The target was an antibiotic biosynthesis monooxygenase from Actinomycetota.

Target sequence: MILEHAWLTVIEGREAEFESAMAKAFAIIESAPGCHGAEVRRVVESLNYVLIVKWDSVKAHMEGFRTSPLFEEWRAATHHFYSEKPYVIHYSEPIAR

Starting antibody Fv, numbered sequentially along each chain: VH: QVQLQESGPGLVKPSETLSLTCTVSGFTIIIANDHWVRQAPGKGLEWLGVISVTGEPDYNTPFTSRLTISVDTSKNQFSLKLSSVTAADTAVYYCARQPLLGGTHWGQGTLVTVSS VL: EIVLTQSPDFQSVTPKEKVTITCRASQSLGNRLHWYQQKPDQSPKLLIKHVKKLESGIPSRFSGSGSGTDFTLTINSLEAEDAATYYCQQSSEESYTFGQGTKLEIK

Predicted structure:
Amino acid sequence: MILEHAWLTVIEGREAEFESAMAKAFAIIESAPGCHGAEVRRVVESLNYVLIVKWDSVKAHMEGFRTSPLFEEWRAATHHFYSEKPYVIHYSEPIAR
Amino acid sequence: QVQLQESGPGLVKPSETLSLTCTVSGFTIIIANDHWVRQAPGKGLEWLGVISVTGEPDYNTPFTSRLTISVDTSKNQFSLKLSSVTAADTAVYYCARQPLLGGTHWGQGTLVTVSS
Amino acid sequence: EIVLTQSPDFQSVTPKEKVTITCRASQSLGNRLHWYQQKPDQSPKLLIKHVKKLESGIPSRFSGSGSGTDFTLTINSLEAEDAATYYCQQSSEESYTFGQGTKLEIK
């Protein structure tokens, strides 16, 4: 499994609305094929947020979810809260011990 | 120091495809979003589109049918292709990198003339 | 489509004076409004991000204000080097738009 990490810049003054909308929106992304959970956390040192999503693969995220009707629902529910394009990267499975 | 350099043909014939590459040097790995912006002679700035390091683009609406932006992270490059060009596409084309941390970095711009 | 309308289009100004440039949006932007400076034959330079946040290395004589649909860039004591064209720019998750620009020249 890989992680999606998205850094989110939420419109100032809309944080509470965003948190409420996101709480309802998790069902959308978590129903996507290859998704194994999503969470959003507020950055402790700033007013930013991070979205962390577990995917089977980069392809499940980029070619599966992002090209699906579920993505359009997800975007409609969440993306109007952002003041700029999210910054996104993928992390590998945990490094072996 | 971070530097961006646009490259590609300075002259393109009408109806053909305008193709530019932005090469980023002087930096290693940051999460960023990369932009293309143009400016017709004597006119204002026009945003064309943006692409994430993961290859997710967003385009300015008038260009969605003609514009493709792509990224090659192994070469630290991102590219623009604009199809079916006309004289209205004559402009200085700028690339820009907006990193998660730090300020936005701009290329010097390159003039592309659309003429037969 | 969000339209940004700047005022004035052009202004001839005297050094040391206060200069005010306005930007009006066709829709409410919240803090999604930014200001750029462009000198002749140079690439654009970001001055202010999110209405009022001054970018690193930008002189403190520049400031931004506003909310909703009405925004202002202020230069409190104009320097000769501030002769340039200024653009407001909006951002969202999927699109960006520039205003038409305001050209400042020194008298």

Nothing was measured in the lab; all structures and effects on binding were predicted by a model.

The first variant changed heavy-chain Ile31 to Thr, light-chain Arg32 to Glu and light-chain Lys49 to Arg. Ile31 had rested on target Tyr87 and Ile89, Arg32 had lain against target Ile11 and Ser83, and Lys49 had formed a salt bridge with target Glu84. The variant came out far behind the starting design in the prediction. It could not be placed reliably on the target, and no single substitution could be blamed.

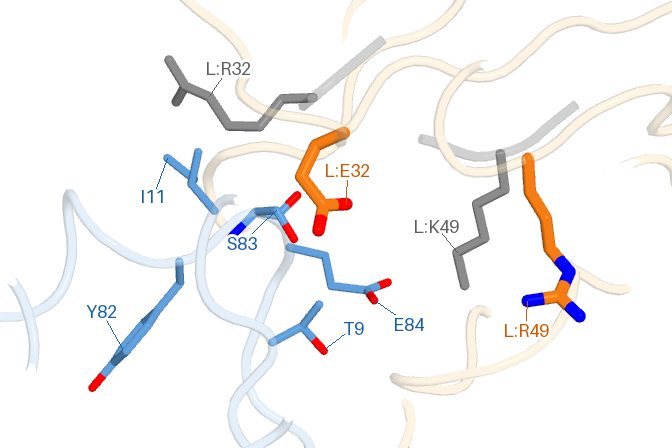
Light-chain Arg32 to Glu and Lys49 to Arg, laid onto the earlier pose, with old side chains gray, new ones orange and target residues, including Ile11, Ser83 and Glu84, blue. Here and below, any dashes link polar atoms that lie close in one sampled model; some don't hold up in repeat predictions, and the text doesn't count them.

Heavy-chain Glu56 to Ile replaced a CDR-H2 residue that touched target Met62, formed a salt bridge with target Arg66 and hydrogen-bonded through its backbone to target Lys85. The prediction put this variant behind. Ile56 kept only the Met62 contact, and light-chain Tyr96 lost its bond to the Lys85 backbone. Heavy-chain Asp58 paired with Arg66 instead, but apparently could not make up for the missing acid.

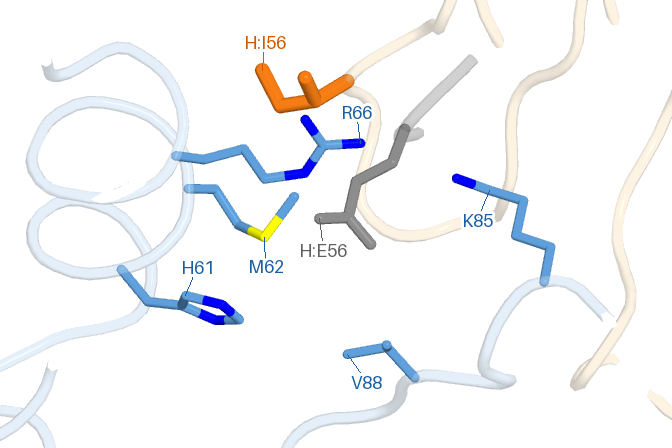
Heavy-chain Glu56 to Ile, with target Met62, Arg66 and Lys85.

In CDR-L1, light-chain Asn31 to Ile altered a residue that only grazed target Ile11, Glu12 and Ser83. It came out behind in the prediction. Ile31 settled against Ser83, and the contacts did not explain the setback.

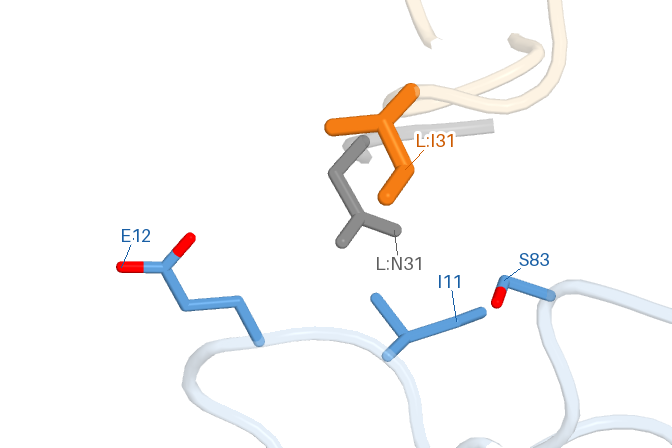
Light-chain Asn31 to Ile, beside target Ile11, Glu12 and Ser83.

Heavy-chain Asn33 to Met replaced a CDR-H1 amide that hydrogen-bonded to the backbone of target Lys85 and Pro86 and sat against target Lys85 and Tyr87. This variant fell far behind in the prediction, with no dependable pose. Methionine lacks the amide's hydrogen-bonding groups, so it probably left that stretch of backbone unsatisfied.

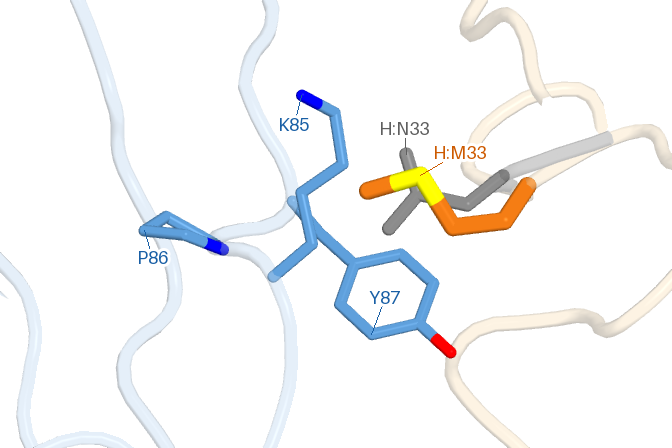
Heavy-chain Asn33 to Met, with target Lys85, Pro86 and Tyr87.

The next variant combined heavy-chain Glu56 to Thr with light-chain Asn31 to Ser and Arg32 to Leu. Glu56 had engaged target Met62, Arg66 and Lys85, while Arg32 and, marginally, Asn31 had met target Ile11 and Ser83. In the prediction it came out far behind, and its position on the target was uncertain. Removing the acid beside Arg66 may have contributed, though the effects could not be separated.

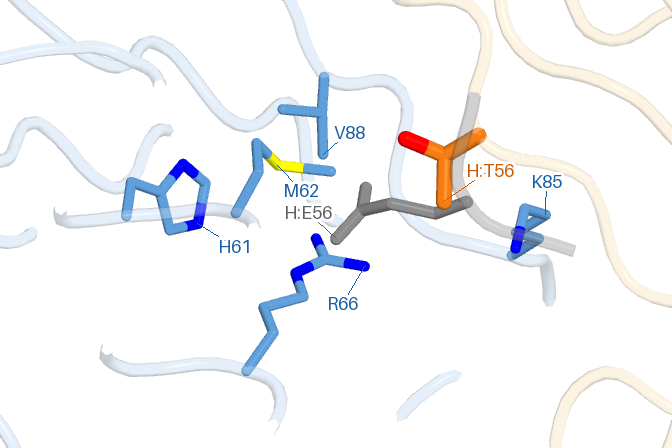
Heavy-chain Glu56 to Thr, near target Met62, Arg66 and Lys85.

Heavy-chain Asn33 to Tyr put an aromatic ring where the amide had bonded to the backbone of target Lys85 and Pro86. The prediction left it far behind the starting design. No trustworthy complex emerged, plausibly because tyrosine was too large to fit so close to the target's main chain.

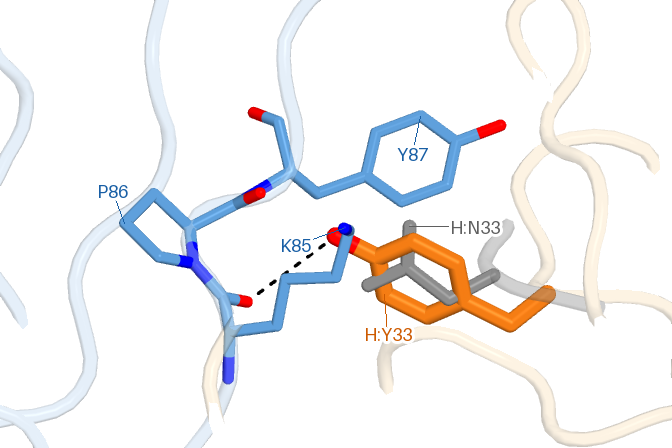
Heavy-chain Asn33 to Tyr, with target Lys85, Pro86 and Tyr87.

Heavy-chain Asn33 to His came with light-chain Ser92 to Gly and Glu94 to Met. Asn33 had held target Lys85 through Tyr87; in CDR-L3, Ser92 had skimmed target Tyr82 through Lys85, and Glu94 had paired with target Arg75. The variant came out about level in the prediction and was not kept. His33 still touched Lys85 and Tyr87 and bonded to the backbone of target Pro86, Met94 leaned on Lys85, and Gly92 made no lasting contact. Heavy-chain Gln98 lost its bonds to target Glu84 and Tyr87. Histidine seemed to preserve part of the amide's role, though the other substitutions may have masked a cost.

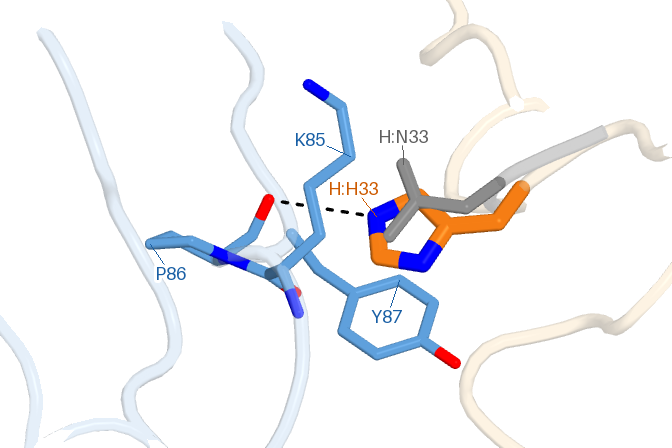
Heavy-chain Asn33 to His, beside target Lys85, Pro86 and Tyr87.

Another variant joined heavy-chain Asn33 to Asp and Glu56 to Ala with light-chain Arg32 to Tyr. On the target, Asn33 had bonded to the Lys85 and Pro86 backbone, Glu56 had paired with Arg66, and Arg32 had covered Ile11 and Ser83. It landed far behind in the prediction, without a reliable pose. Charged aspartate cannot donate a hydrogen bond as asparagine does, which was one possible cause among several.

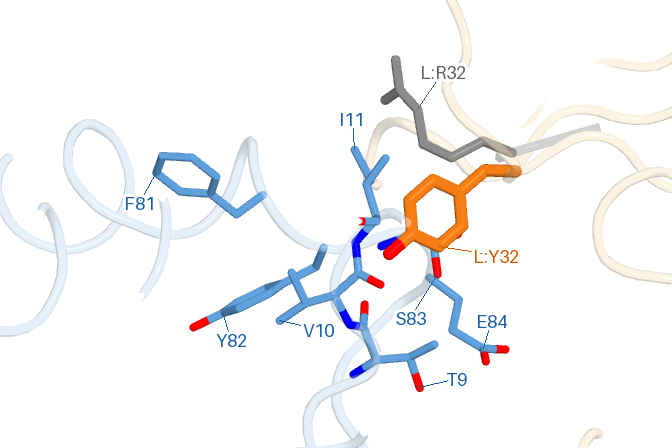
Light-chain Arg32 to Tyr, laid onto the earlier pose near target Ile11, Tyr82 and Ser83.

Light-chain Gly30 to Glu added a side chain at a CDR-L1 position with no persistent target contact. It came out ahead in the prediction and became the best design so far. Glu30 reached target Ile11 and formed a salt bridge with target Arg14. Light-chain Arg32 also gained a bond to the backbone of target His80, while light-chain His50 and Glu94 settled against target Ser83 and His79, respectively. The likely benefit was a new charge pair at the rim that sacrificed no existing contact.

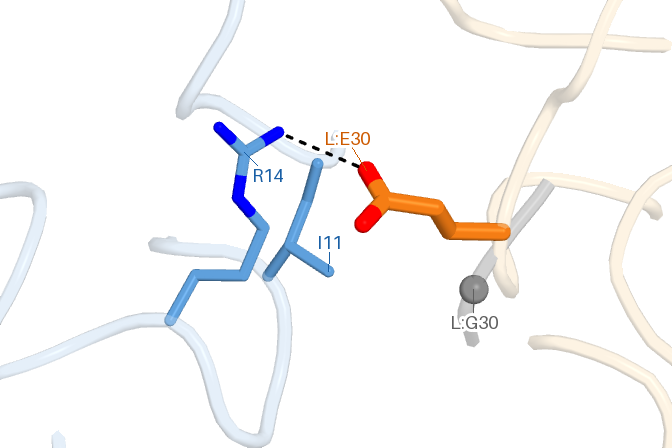
Light-chain Gly30 to Glu, with target Ile11 and Arg14.

With light-chain Glu30 carried forward, heavy-chain Asn33 to Gln lengthened the amide that bonded to the backbone of target Lys85 and Pro86. The prediction placed it behind the best design so far. Gln33 made the same contacts, but heavy-chain Thr54 lost touch with target Ile89. Accommodating the extra methylene may have displaced the neighbouring loop.

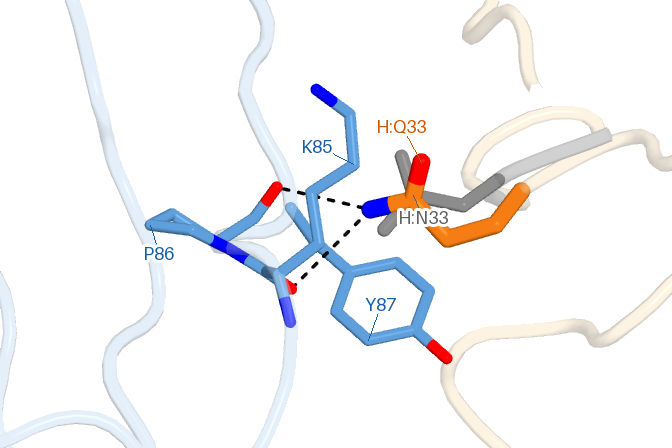
Heavy-chain Asn33 to Gln, with target Lys85, Pro86 and Tyr87.

Light-chain Asn31 to Phe enlarged the residue that brushed target Ile11, Glu12 and Ser83. The predicted result was essentially a tie, and Asn31 stayed. Phe31 only grazed Ile11 and Glu12, suggesting that there was room for a ring but little for it to hold.

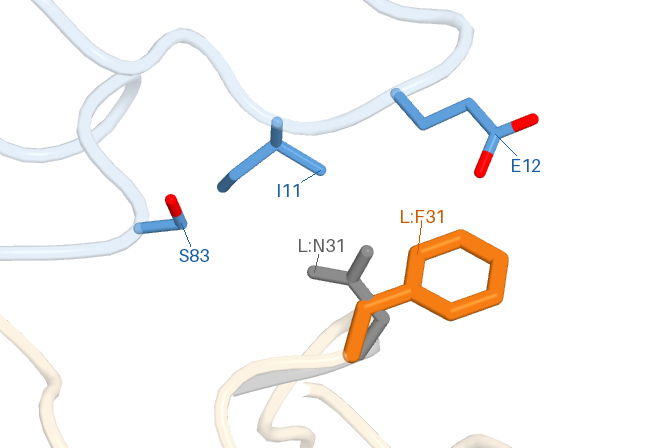
Light-chain Asn31 to Phe, near target Ile11, Glu12 and Ser83.

Heavy-chain Leu100 to Asp was combined with light-chain Arg32 to Ser and Lys49 to Asp. Leu100, in CDR-H3, had nestled against target Trp7 and Tyr87. Arg32 had touched target Ile11 and Ser83 and bonded to the target backbone at His80 and Tyr82, and Lys49 had paired with target Glu84. The variant came out far behind in the prediction and found no convincing placement. A charge against aromatic rings, an acid facing Glu84 and the loss of arginine's reach were all plausible causes.

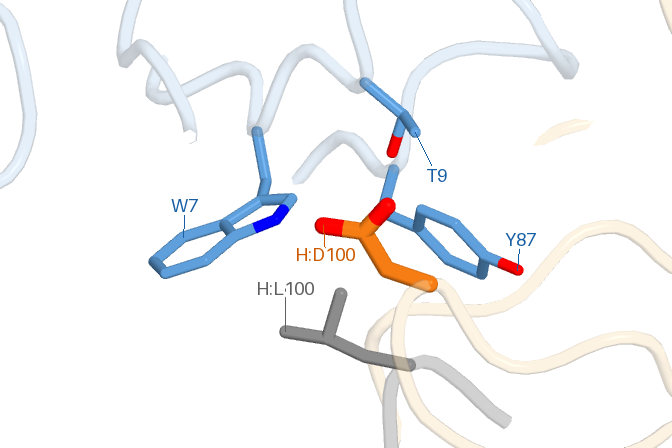
Heavy-chain Leu100 to Asp, laid onto the earlier pose beside target Trp7, Thr9 and Tyr87.

A light-chain variant changed Glu30 to Gln, His50 to Tyr and Tyr96 to Asp. Glu30 had paired with target Arg14, His50 had hydrogen-bonded to target Ser83, and Tyr96 had lain against target Lys85 and bonded to its backbone. The prediction put it far behind. Gln30 touched only target Ile11 and Asp96 had no stable contact, although Tyr50 bonded to target Ser83 and Glu84. Among other shifts, light-chain Lys49 lost its salt bridge to Glu84. The losses probably outweighed anything Tyr50 added.

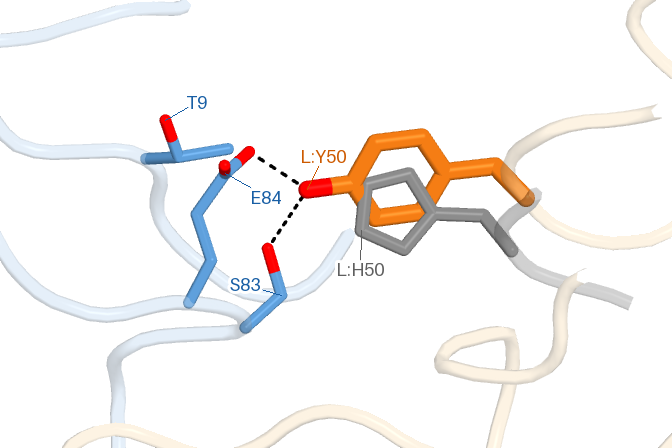
Light-chain His50 to Tyr, with target Thr9, Ser83 and Glu84.

Heavy-chain Glu56 to Asp shortened the acid that touched target Met62, paired with target Arg66 and bonded through its backbone to target Lys85. This variant came out ahead in the prediction and was carried forward. Asp56 gave up Met62, kept the other interactions and added a salt bridge to Lys85. The shorter side chain seemed to hold its charge where both basic residues could share it.

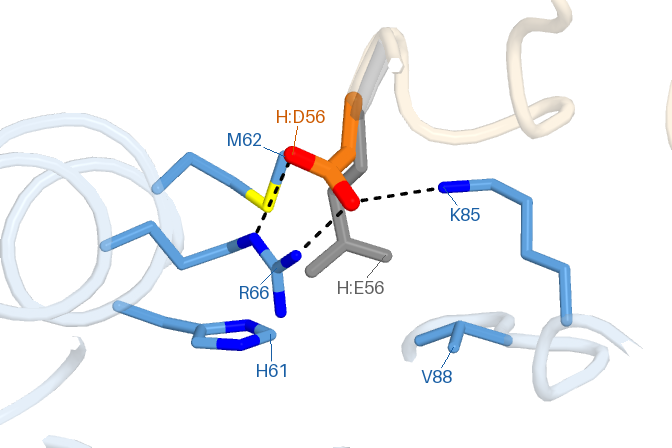
Heavy-chain Glu56 to Asp, with target Met62, Arg66 and Lys85.

On that design, a heavy-chain variant changed Ala32 to Arg, Thr54 to Ile and Gln98 to Lys. Ala32 had scarcely reached target Tyr87, Thr54 had sat on target Met62, Val88, Ile89 and His90, and Gln98 had hydrogen-bonded to target Glu84 and Tyr87. It moved ahead in the prediction, becoming the best design so far. Arg32 stayed peripheral, and Ile54 covered the same largely hydrophobic patch. Lys98 kept the Tyr87 bond and formed a salt bridge with Glu84, which lost its pairing with light-chain Lys49 but gained contact with light-chain Tyr96. Either the new charge pair or the more hydrophobic Ile54 could have helped.

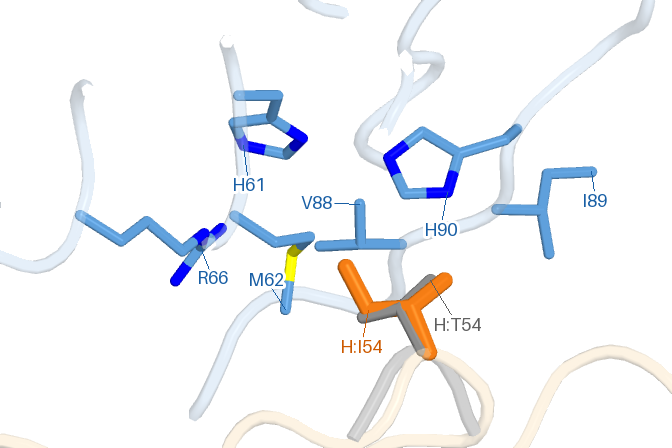
Heavy-chain Thr54 to Ile, with target Met62, Val88, Ile89 and His90.

Heavy-chain Arg32 to Ala and Ile54 to Ser were then combined with light-chain Tyr96 to Asp. On the target, Arg32 had grazed Tyr87, Ile54 had covered Met62 and Val88 through His90, and Tyr96 had contacted Glu84 and Lys85. In the prediction this variant dropped far behind. Ser54 retained only Val88, bonding to its backbone, Asp96 held no steady contact, and light-chain Arg32 lost its bonds to the target backbone. Both variants carrying Asp96 fared badly, which suggested that the tyrosine mattered, although neither isolated it.

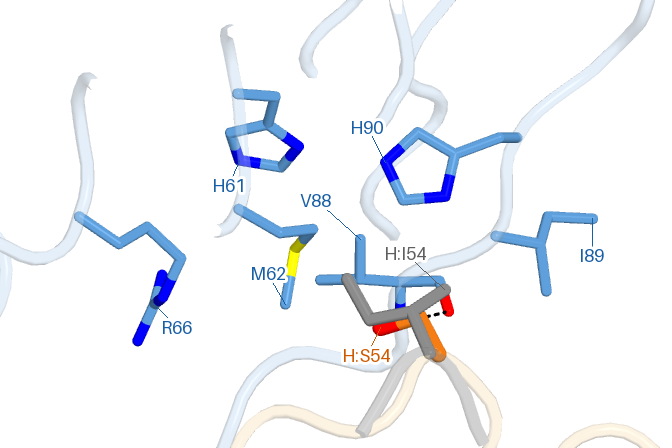
Heavy-chain Ile54 to Ser, near target Met62, Val88, Ile89 and His90.

Heavy-chain Arg32 to Ala and Ile54 to Thr restored the starting residues beside target Tyr87 and the patch around target Val88, while light-chain Glu93 to Asp shortened a residue that by then only brushed target Arg75. The variant came out about even in the prediction and was not adopted. Thr54 touched target Met62, Val88 and His90, and Asp93 met target His79 and Tyr82. Light-chain Ser92 gained a backbone bond with target Lys85, while light-chain Arg32 lost its bonds to target His80 and Tyr82. The tie hinted that heavy-chain Lys98 had supplied the earlier gain, though Asp93 may have offset a loss.

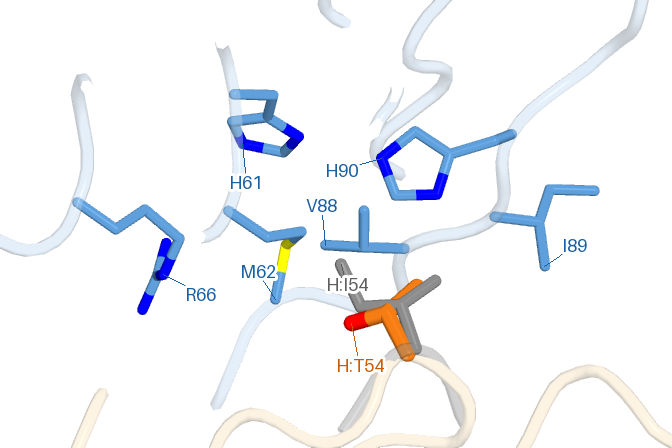
Heavy-chain Ile54 to Thr, with target Met62, Val88, Ile89 and His90.

The best design overall carried light-chain Gly30 to Glu and heavy-chain Ala32 to Arg, Thr54 to Ile, Glu56 to Asp and Gln98 to Lys. It came out far ahead of the start in the prediction, with a confidently modelled interface.

Final sequences: VH: QVQLQESGPGLVKPSETLSLTCTVSGFTIIIRNDHWVRQAPGKGLEWLGVISVIGDPDYNTPFTSRLTISVDTSKNQFSLKLSSVTAADTAVYYCARKPLLGGTHWGQGTLVTVSS VL: EIVLTQSPDFQSVTPKEKVTITCRASQSLENRLHWYQQKPDQSPKLLIKHVKKLESGIPSRFSGSGSGTDFTLTINSLEAEDAATYYCQQSSEESYTFGQGTKLEIK

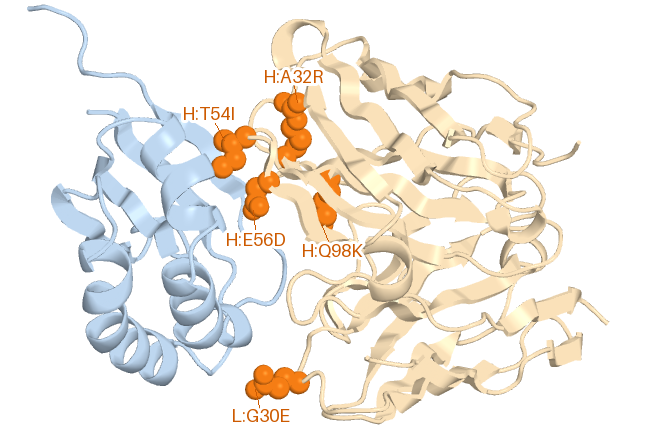
The whole final complex, with the target pale blue, the binder pale orange and side chains that differ from the start as orange spheres.

The predictions favored a binder that held target Ser83 through Tyr87 with hydrogen bonds and matched the surrounding charges. Heavy-chain position 33 did best with a compact hydrogen-bond donor, Asn, with His tolerated in one combination. The clearest gains came from acids: light-chain Glu30 facing target Arg14, and heavy-chain Asp56 between target Arg66 and Lys85. Heavy-chain Lys98 facing target Glu84 was a probable gain, and either Ile or Thr suited heavy-chain position 54.

The predictions also favored keeping heavy-chain Ile31 and Leu100 as hydrophobic partners for target Tyr87, and light-chain Arg32 and Tyr96 along the target backbone, though these were only changed in combinations. They argued against Met, Tyr or Gln at heavy-chain position 33 and against removing the charge at heavy-chain position 56, and offered no reward for hydrophobic bulk at light-chain position 31.